The target is the Fe-S cluster assembly iron-binding protein IscA from Catenuloplanes.

Target sequence (residues cited without a prefix): MFMVTGNAAEVIRRLAERERAPSGAGLRIAADPRAGELTVGLSPRPSQGDTVLQAGGAYLFLCPVALQALDDKALDATMTEDGDVDFVMADQPR

Starting antibody Fv (heavy chain H: and light chain L:, each numbered sequentially): VH: QITLKESGPTLVKPTQTLTLTCTVSGFALSSSIINWIRQPPGKALEWLGVIYVLDGTRYNAAFMSRLTITKDNSKNQVVLTMNNMDPVDTATYYCARERSFNGRKRFDYWGQGTLVTVSS VL: DIQMTQSPSSLSASVGDRVTITCKASQDISDSLAWYQQKPGKAPKLLIYDATTLRTGVPDRFSGSGYGTDFTFTISSLQPEDIATYFCQQLDGLPLTFGQGTKLEIK

All structures and binding effects described here are computed, and none has been measured.

The first candidate combines H:R99W and H:G103N in CDR-H3 and is predicted to boost binding. Whereas H:R99 only grazes D86, the tryptophan rests against D84 and forms a hydrogen bond to the backbone of V85. Position H:103 makes no lasting contact in either form. Elsewhere, H:R97 gains a salt bridge with D86 and H:N102 meets G41, while H:V53 loses L38. The contacts suggest that an aromatic ring suits this target strand, although the two mutations cannot be separated. Both are carried forward.

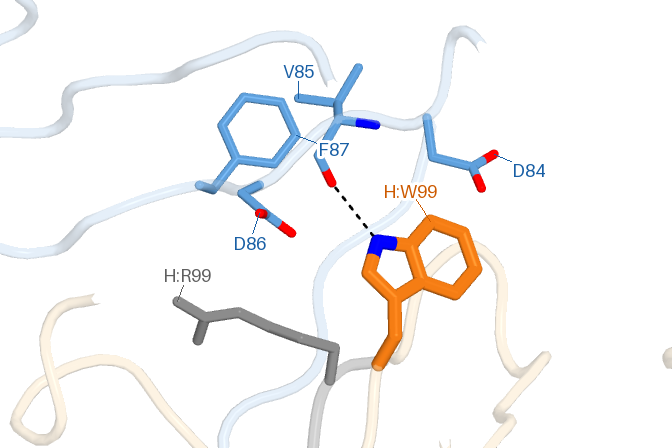
H:R99W is shown with the old side chain in gray, the new one in orange, and target residues D84, V85, D86 and F87 in blue. The close-ups each come from a single predicted structure, whose polar contacts are dashed; some don't hold up in repeat predictions, and the text doesn't count them.

With H:W99Y, the modelled interface improves again. Tyrosine preserves both the packing against D84 and the hydrogen bond to V85. H:V53 regains L38, while the salt bridge between H:R97 and D86 disappears. The smaller ring may do the same work while letting the neighbouring loops settle more comfortably. This candidate becomes the best design so far.

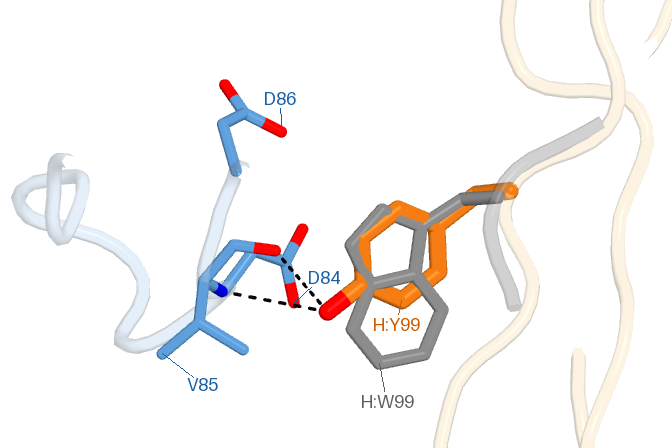
H:W99Y is shown beside target residues D84, V85 and D86.

Pairing H:S31R in CDR-H1 with H:N102F in CDR-H3 is predicted to diminish binding greatly. Beforehand, H:S31 touches V88 and hydrogen-bonds to the backbone of M89, while H:N102 pairs its backbone with that of V40 and also bonds to the backbone of L42. The mutant cannot be placed reliably on the target, so its contacts are unknown. Bulky side chains may obstruct these close approaches to the target backbone, but either mutation could be responsible, and neither is kept.

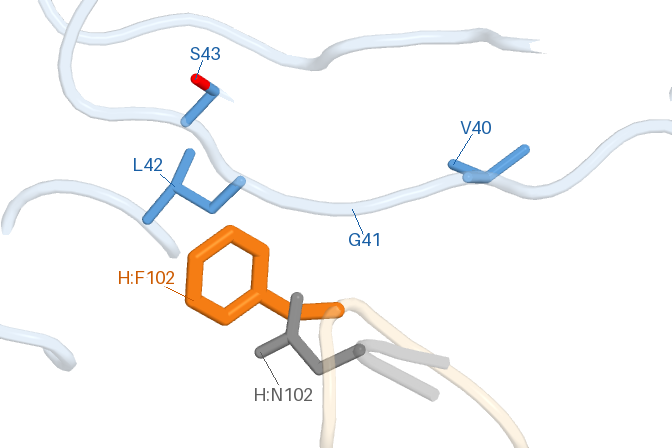
H:N102F appears with target residues V40, G41, L42 and S43.

The modelled interface deteriorates sharply under H:Y52N, in CDR-H2. Asparagine still lies against E37, as tyrosine does, and adds a hydrogen bond to the backbone of G36, while H:S31 gains packing against M89. A short polar amide probably covers the aliphatic part of E37 less well than a larger, more hydrophobic group, and its new hydrogen bond may not repay the cost of shedding water. Tyrosine stays.

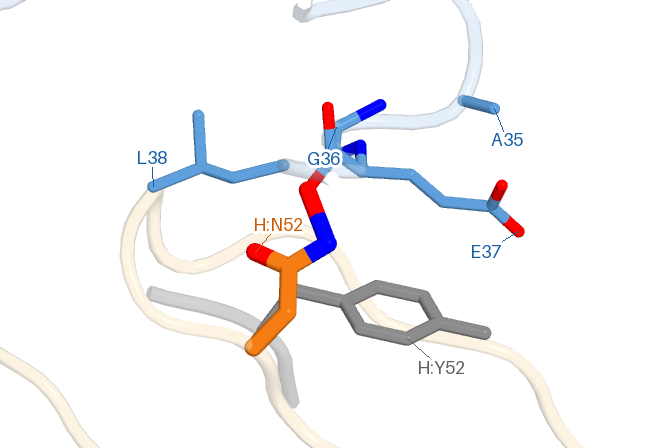
Target residues A35, G36, E37 and L38 are drawn around H:Y52N.

The next candidate carries H:L54I and H:G56Y, both in CDR-H2, and is predicted to diminish binding substantially. H:L54 contacts G36, L38 and A69, of which isoleucine retains only the last two. G36 is instead met by the new tyrosine, whose glycine predecessor merely brushes A35 and G36, and H:K105 gains a salt bridge with E37. Branching near the backbone or the loss of a flexible glycine could strain the loop, but the pair does not reveal which matters. Both mutations are discarded.

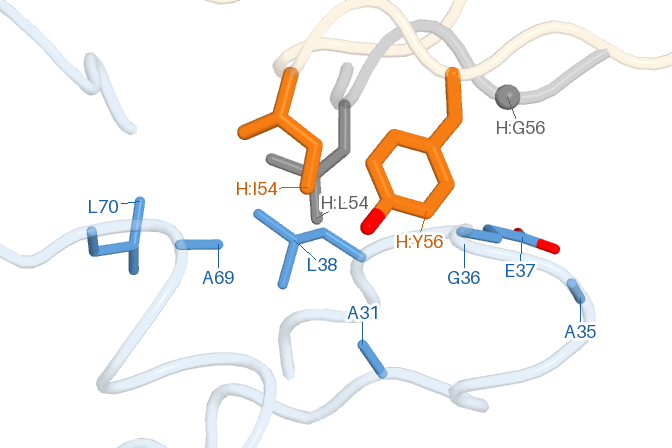
H:L54I and H:G56Y are shown with target residues including A35, G36, L38 and A69.

H:D108N, at the base of CDR-H3, improves the modelled interface. Neither aspartate nor asparagine makes a persistent contact with the target, but the salt bridge between H:R97 and D86 returns. The effect therefore seems indirect: removing a negative charge may free H:R97 to face the target, and may also ease the approach to the acidic patch of D82, D84 and D86. The mutation joins H:Y99 and H:N103 in the best design so far.

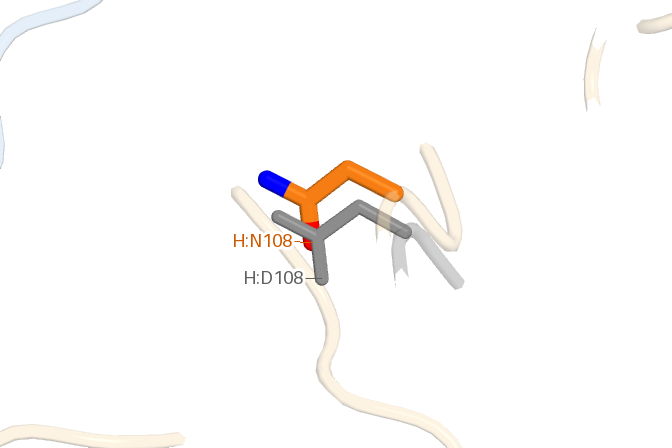
H:D108N is shown alone, with no target residue near enough to be drawn.

H:Y99D is predicted to diminish binding severely. The tyrosine's packing against D84 and its hydrogen bond to V85 both vanish, leaving a carboxylate close to that of D84. Repulsion between like charges probably compounds the loss of the ring. New contacts elsewhere, from H:Y52 to A35 and from L:R55 and L:T56 to D82, do not compensate, and H:Y99 is retained.

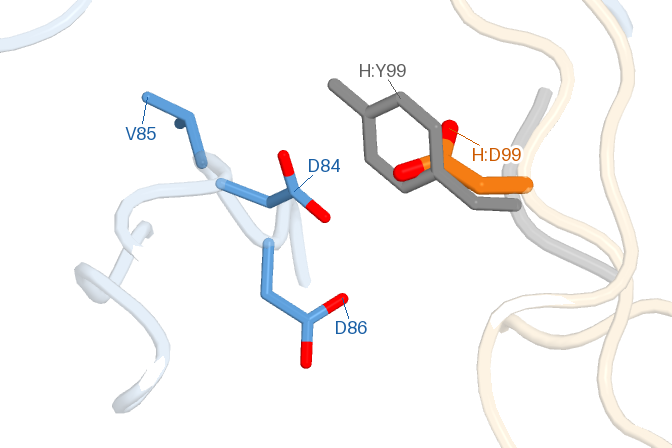
H:Y99D appears alongside target residues D84, V85 and D86.

After H:Y52M, the modelled interface is about as good as before. Methionine takes over the packing against E37, which H:L54 now also touches, and L:R55 forms a salt bridge with D82. Set against the asparagine result, this suggests that the position needs a reasonably large nonpolar surface, with no special requirement for a ring or hydroxyl. The best design so far is unchanged.

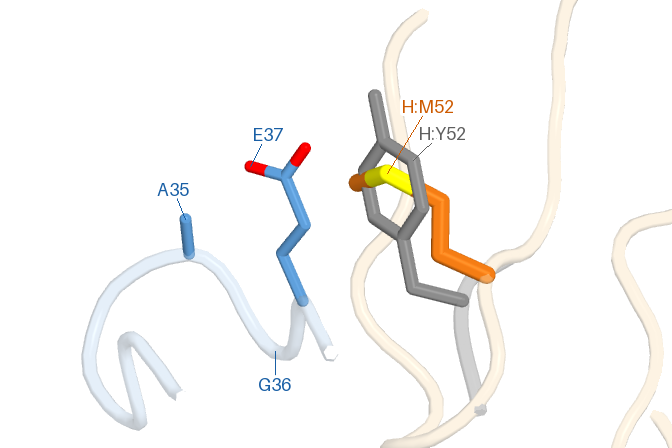
H:Y52M is drawn with target residues A35, G36 and E37.

The charge reversal H:R106E in CDR-H3 causes the modelled interface to deteriorate. Arginine forms a salt bridge with D84, whereas glutamate finds no stable partner on the target. H:R104 pairs with D84 instead, and H:K105 with E37, without making up the difference. As with H:Y99D, added negative charge appears ill suited to a loop facing an acidic surface, and the mutation is dropped.

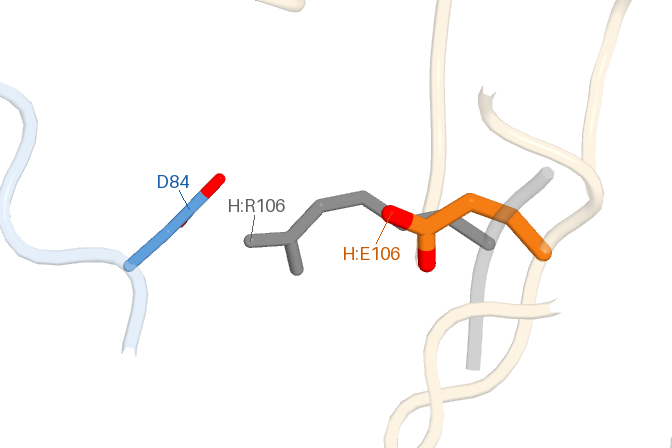
H:R106E is shown with target residue D84.

Together, H:F101M in CDR-H3 and L:T56Y in CDR-L2 are predicted to diminish binding. H:F101 occupies a largely hydrophobic site formed by L15, L27, V40, G41, L42 and F87. Methionine keeps V40, G41 and F87 but loses all three leucines. On the light chain, tyrosine maintains the threonine's contact with D82 and extends to E81. Poorer filling of the hydrophobic site is a plausible cause, though the paired change leaves this unproven. Neither mutation is adopted.

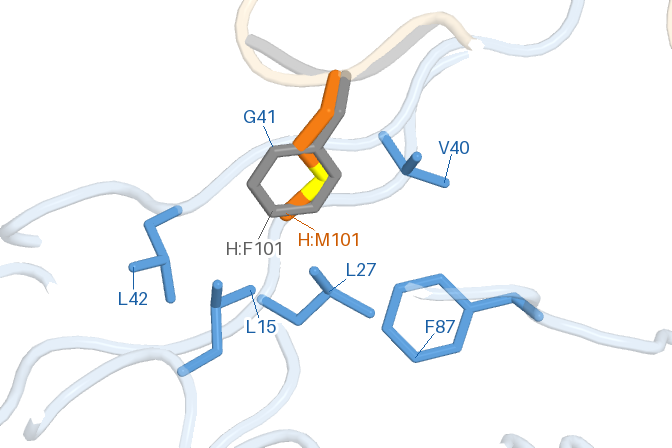
H:F101M is shown among target residues L15, L27, V40, G41, L42 and F87.

When H:F101I is introduced alone, the modelled interface deteriorates markedly. Isoleucine reaches only V40 and F87, and H:Y99 loses its hydrogen bond to V85. Polar contacts arise from H:N108 to D84 and from H:Y109 and L:R55 to D82, but they do not rescue the candidate. Hydrophobicity alone thus seems insufficient, and the site probably needs the reach and broad face of the phenyl ring, which remains in place.

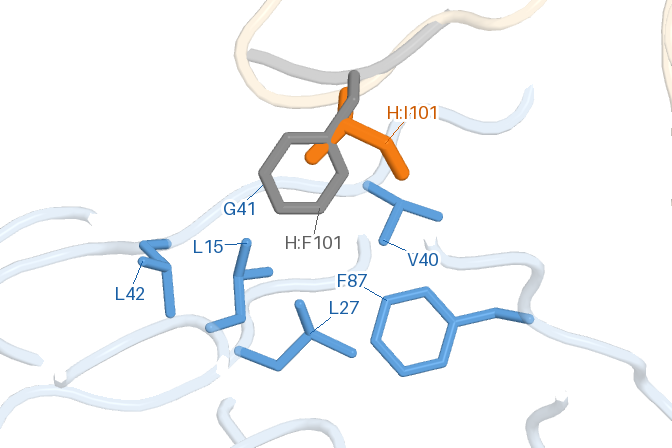
Target residues L15, L27, V40, G41, L42 and F87 are drawn with H:F101I.

Predicted binding holds steady with H:Y52L. Leucine lies against E37 as tyrosine does, while H:L54 also reaches E37, H:R58 bonds to the backbone of A35, and H:N108 bonds to D84. Tyrosine, methionine and leucine therefore serve about equally. Because leucine is close to asparagine in size, nonpolar character looks like the more important property here. With no gain, the mutation is not carried forward.

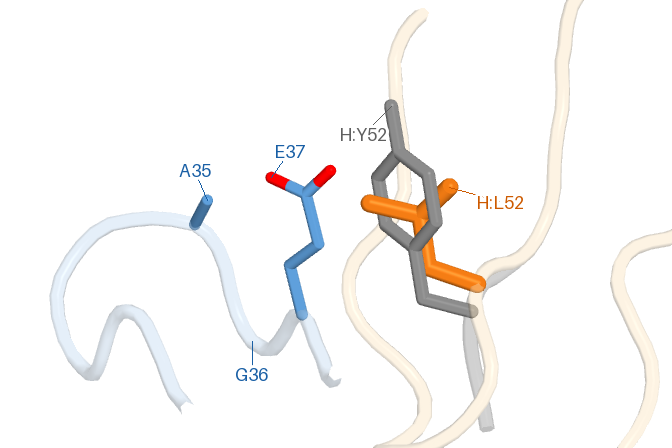
H:Y52L appears next to target residues A35, G36 and E37.

L:T56N makes no appreciable difference to the modelled interface. Asparagine sits against D82 just as threonine does, and no other contact changes. This contact with a target loop appears to accept either small polar side chain, and the best design so far keeps threonine.

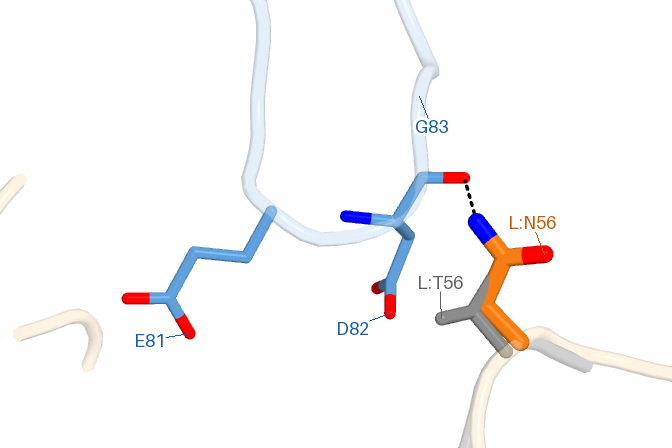
L:T56N is shown beside target residues E81, D82 and G83.

A candidate bearing H:A28P and H:S30N in CDR-H1 leaves predicted binding essentially unchanged. Proline turns a glancing contact with V88 into packing, and asparagine turns a marginal contact with M89 into a hydrogen bond to its backbone. The contacts do not explain why these additions bring no benefit, and the pair is set aside.

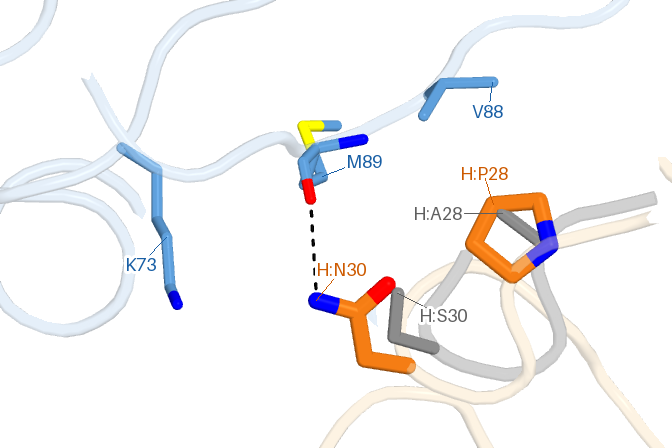
H:A28P and H:S30N are drawn with target residues K73, V88 and M89.

Combining H:S31I with H:N102Y is predicted to diminish binding drastically. In the best design so far, H:S31 bonds to the backbone of M89, and H:N102 lies against G41 while bonding to the backbones of V40 and L42. No dependable bound arrangement emerges for the mutant. The result echoes the earlier enlargement of these two positions and again suggests crowding, without showing which is the sensitive one. Serine and asparagine are retained.

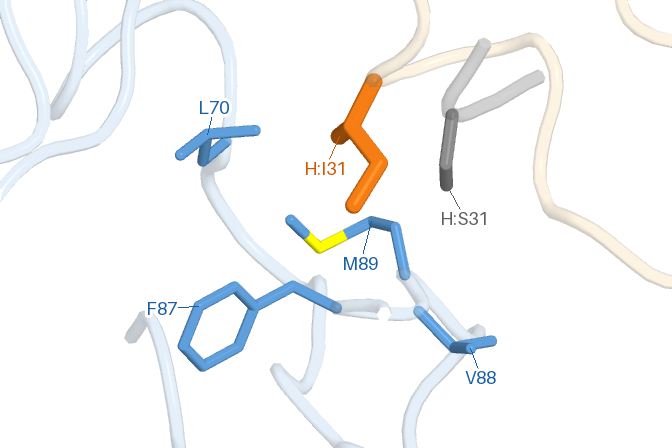
H:S31I is shown with target residues L70, F87, V88 and M89.

The modelled interface deteriorates with the single mutation H:S31D. Aspartate preserves the hydrogen bond to the M89 backbone and adds packing against V88 and M89, so lost contacts cannot account for the result. One possibility is the cost of partly burying a charge against nonpolar side chains, which the small neutral serine avoids. The mutation is not kept.

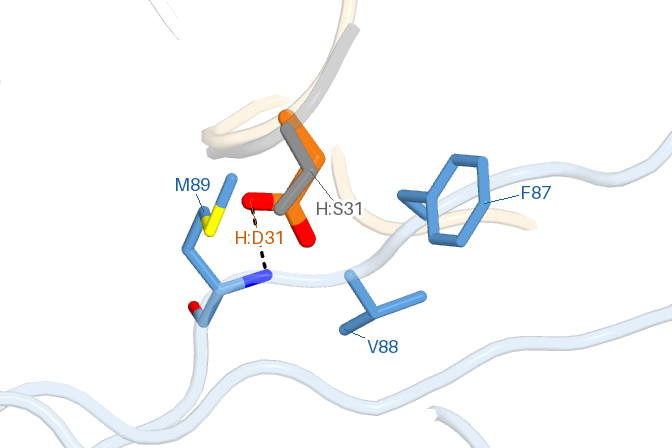
H:S31D appears beside target residues F87, V88 and M89.

H:Y99G, accompanied by L:R55S in CDR-L2, is predicted to diminish binding greatly. Glycine removes the ring that lies against D84, at a position that also bonds to V85, and it may make CDR-H3 more flexible. L:R55 has no sustained target contact to lose. The mutant's placement is too uncertain for new contacts to be read. Loss of the tyrosine is the likelier cause, in keeping with H:Y99D, although a light-chain contribution cannot be excluded. Both mutations are rejected.

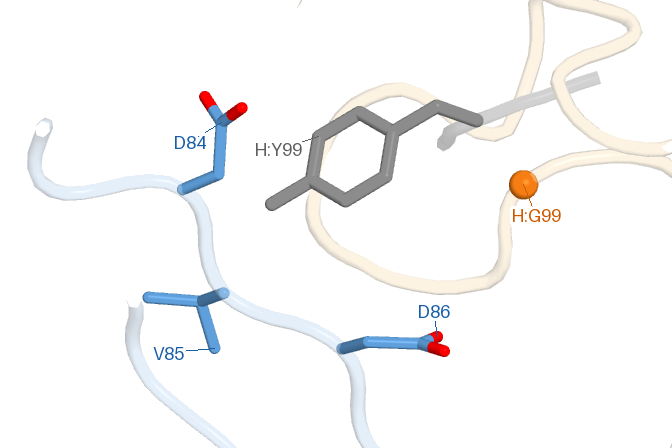
H:Y99G is drawn with target residues D84, V85 and D86.

The best design overall carries H:R99Y, H:G103N and H:D108N relative to the start. Together these mutations are predicted to boost binding greatly, and the interface is modelled with confidence.

Final sequence: VH: QITLKESGPTLVKPTQTLTLTCTVSGFALSSSIINWIRQPPGKALEWLGVIYVLDGTRYNAAFMSRLTITKDNSKNQVVLTMNNMDPVDTATYYCAREYSFNNRKRFNYWGQGTLVTVSS VL: DIQMTQSPSSLSASVGDRVTITCKASQDISDSLAWYQQKPGKAPKLLIYDATTLRTGVPDRFSGSGYGTDFTFTISSLQPEDIATYFCQQLDGLPLTFGQGTKLEIK

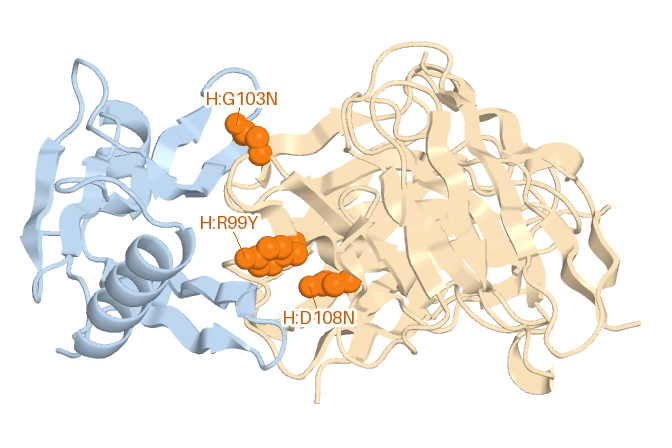
The whole final complex is shown with the target in pale blue, the binder in pale orange, and the side chains that differ from the start as orange spheres.

The predictions favor a binder that engages this target mainly through CDR-H3. They call for phenylalanine at H:101 to fill the hydrophobic site around L15, L27, V40, L42 and F87, and an aromatic residue at H:99, preferably tyrosine, to lie along D84 and V85. H:N102 supplies hydrogen bonds to the backbones of V40 and L42. The acidic D84 and D86 are matched by H:R106 and H:R97, supported by a neutral residue at H:108. Around this core, the favored design has a small uncharged serine at H:31 against the M89 backbone, a sizeable and largely nonpolar side chain at H:52 against E37, and H:V53 and H:L54 against L38, with threonine or asparagine serving equally at L:56.

The models disfavor negative charge at H:31, H:99 and H:106, a short polar residue at H:52, and an aliphatic replacement for H:F101. They also disfavor enlarging H:31 and H:102 together, or combining H:L54I with H:G56Y. Extra peripheral hydrogen bonds and salt bridges often appear in candidates that fare no better or worse, so predicted binding is best served by preserving the aromatic contacts and the charge complementarity of CDR-H3.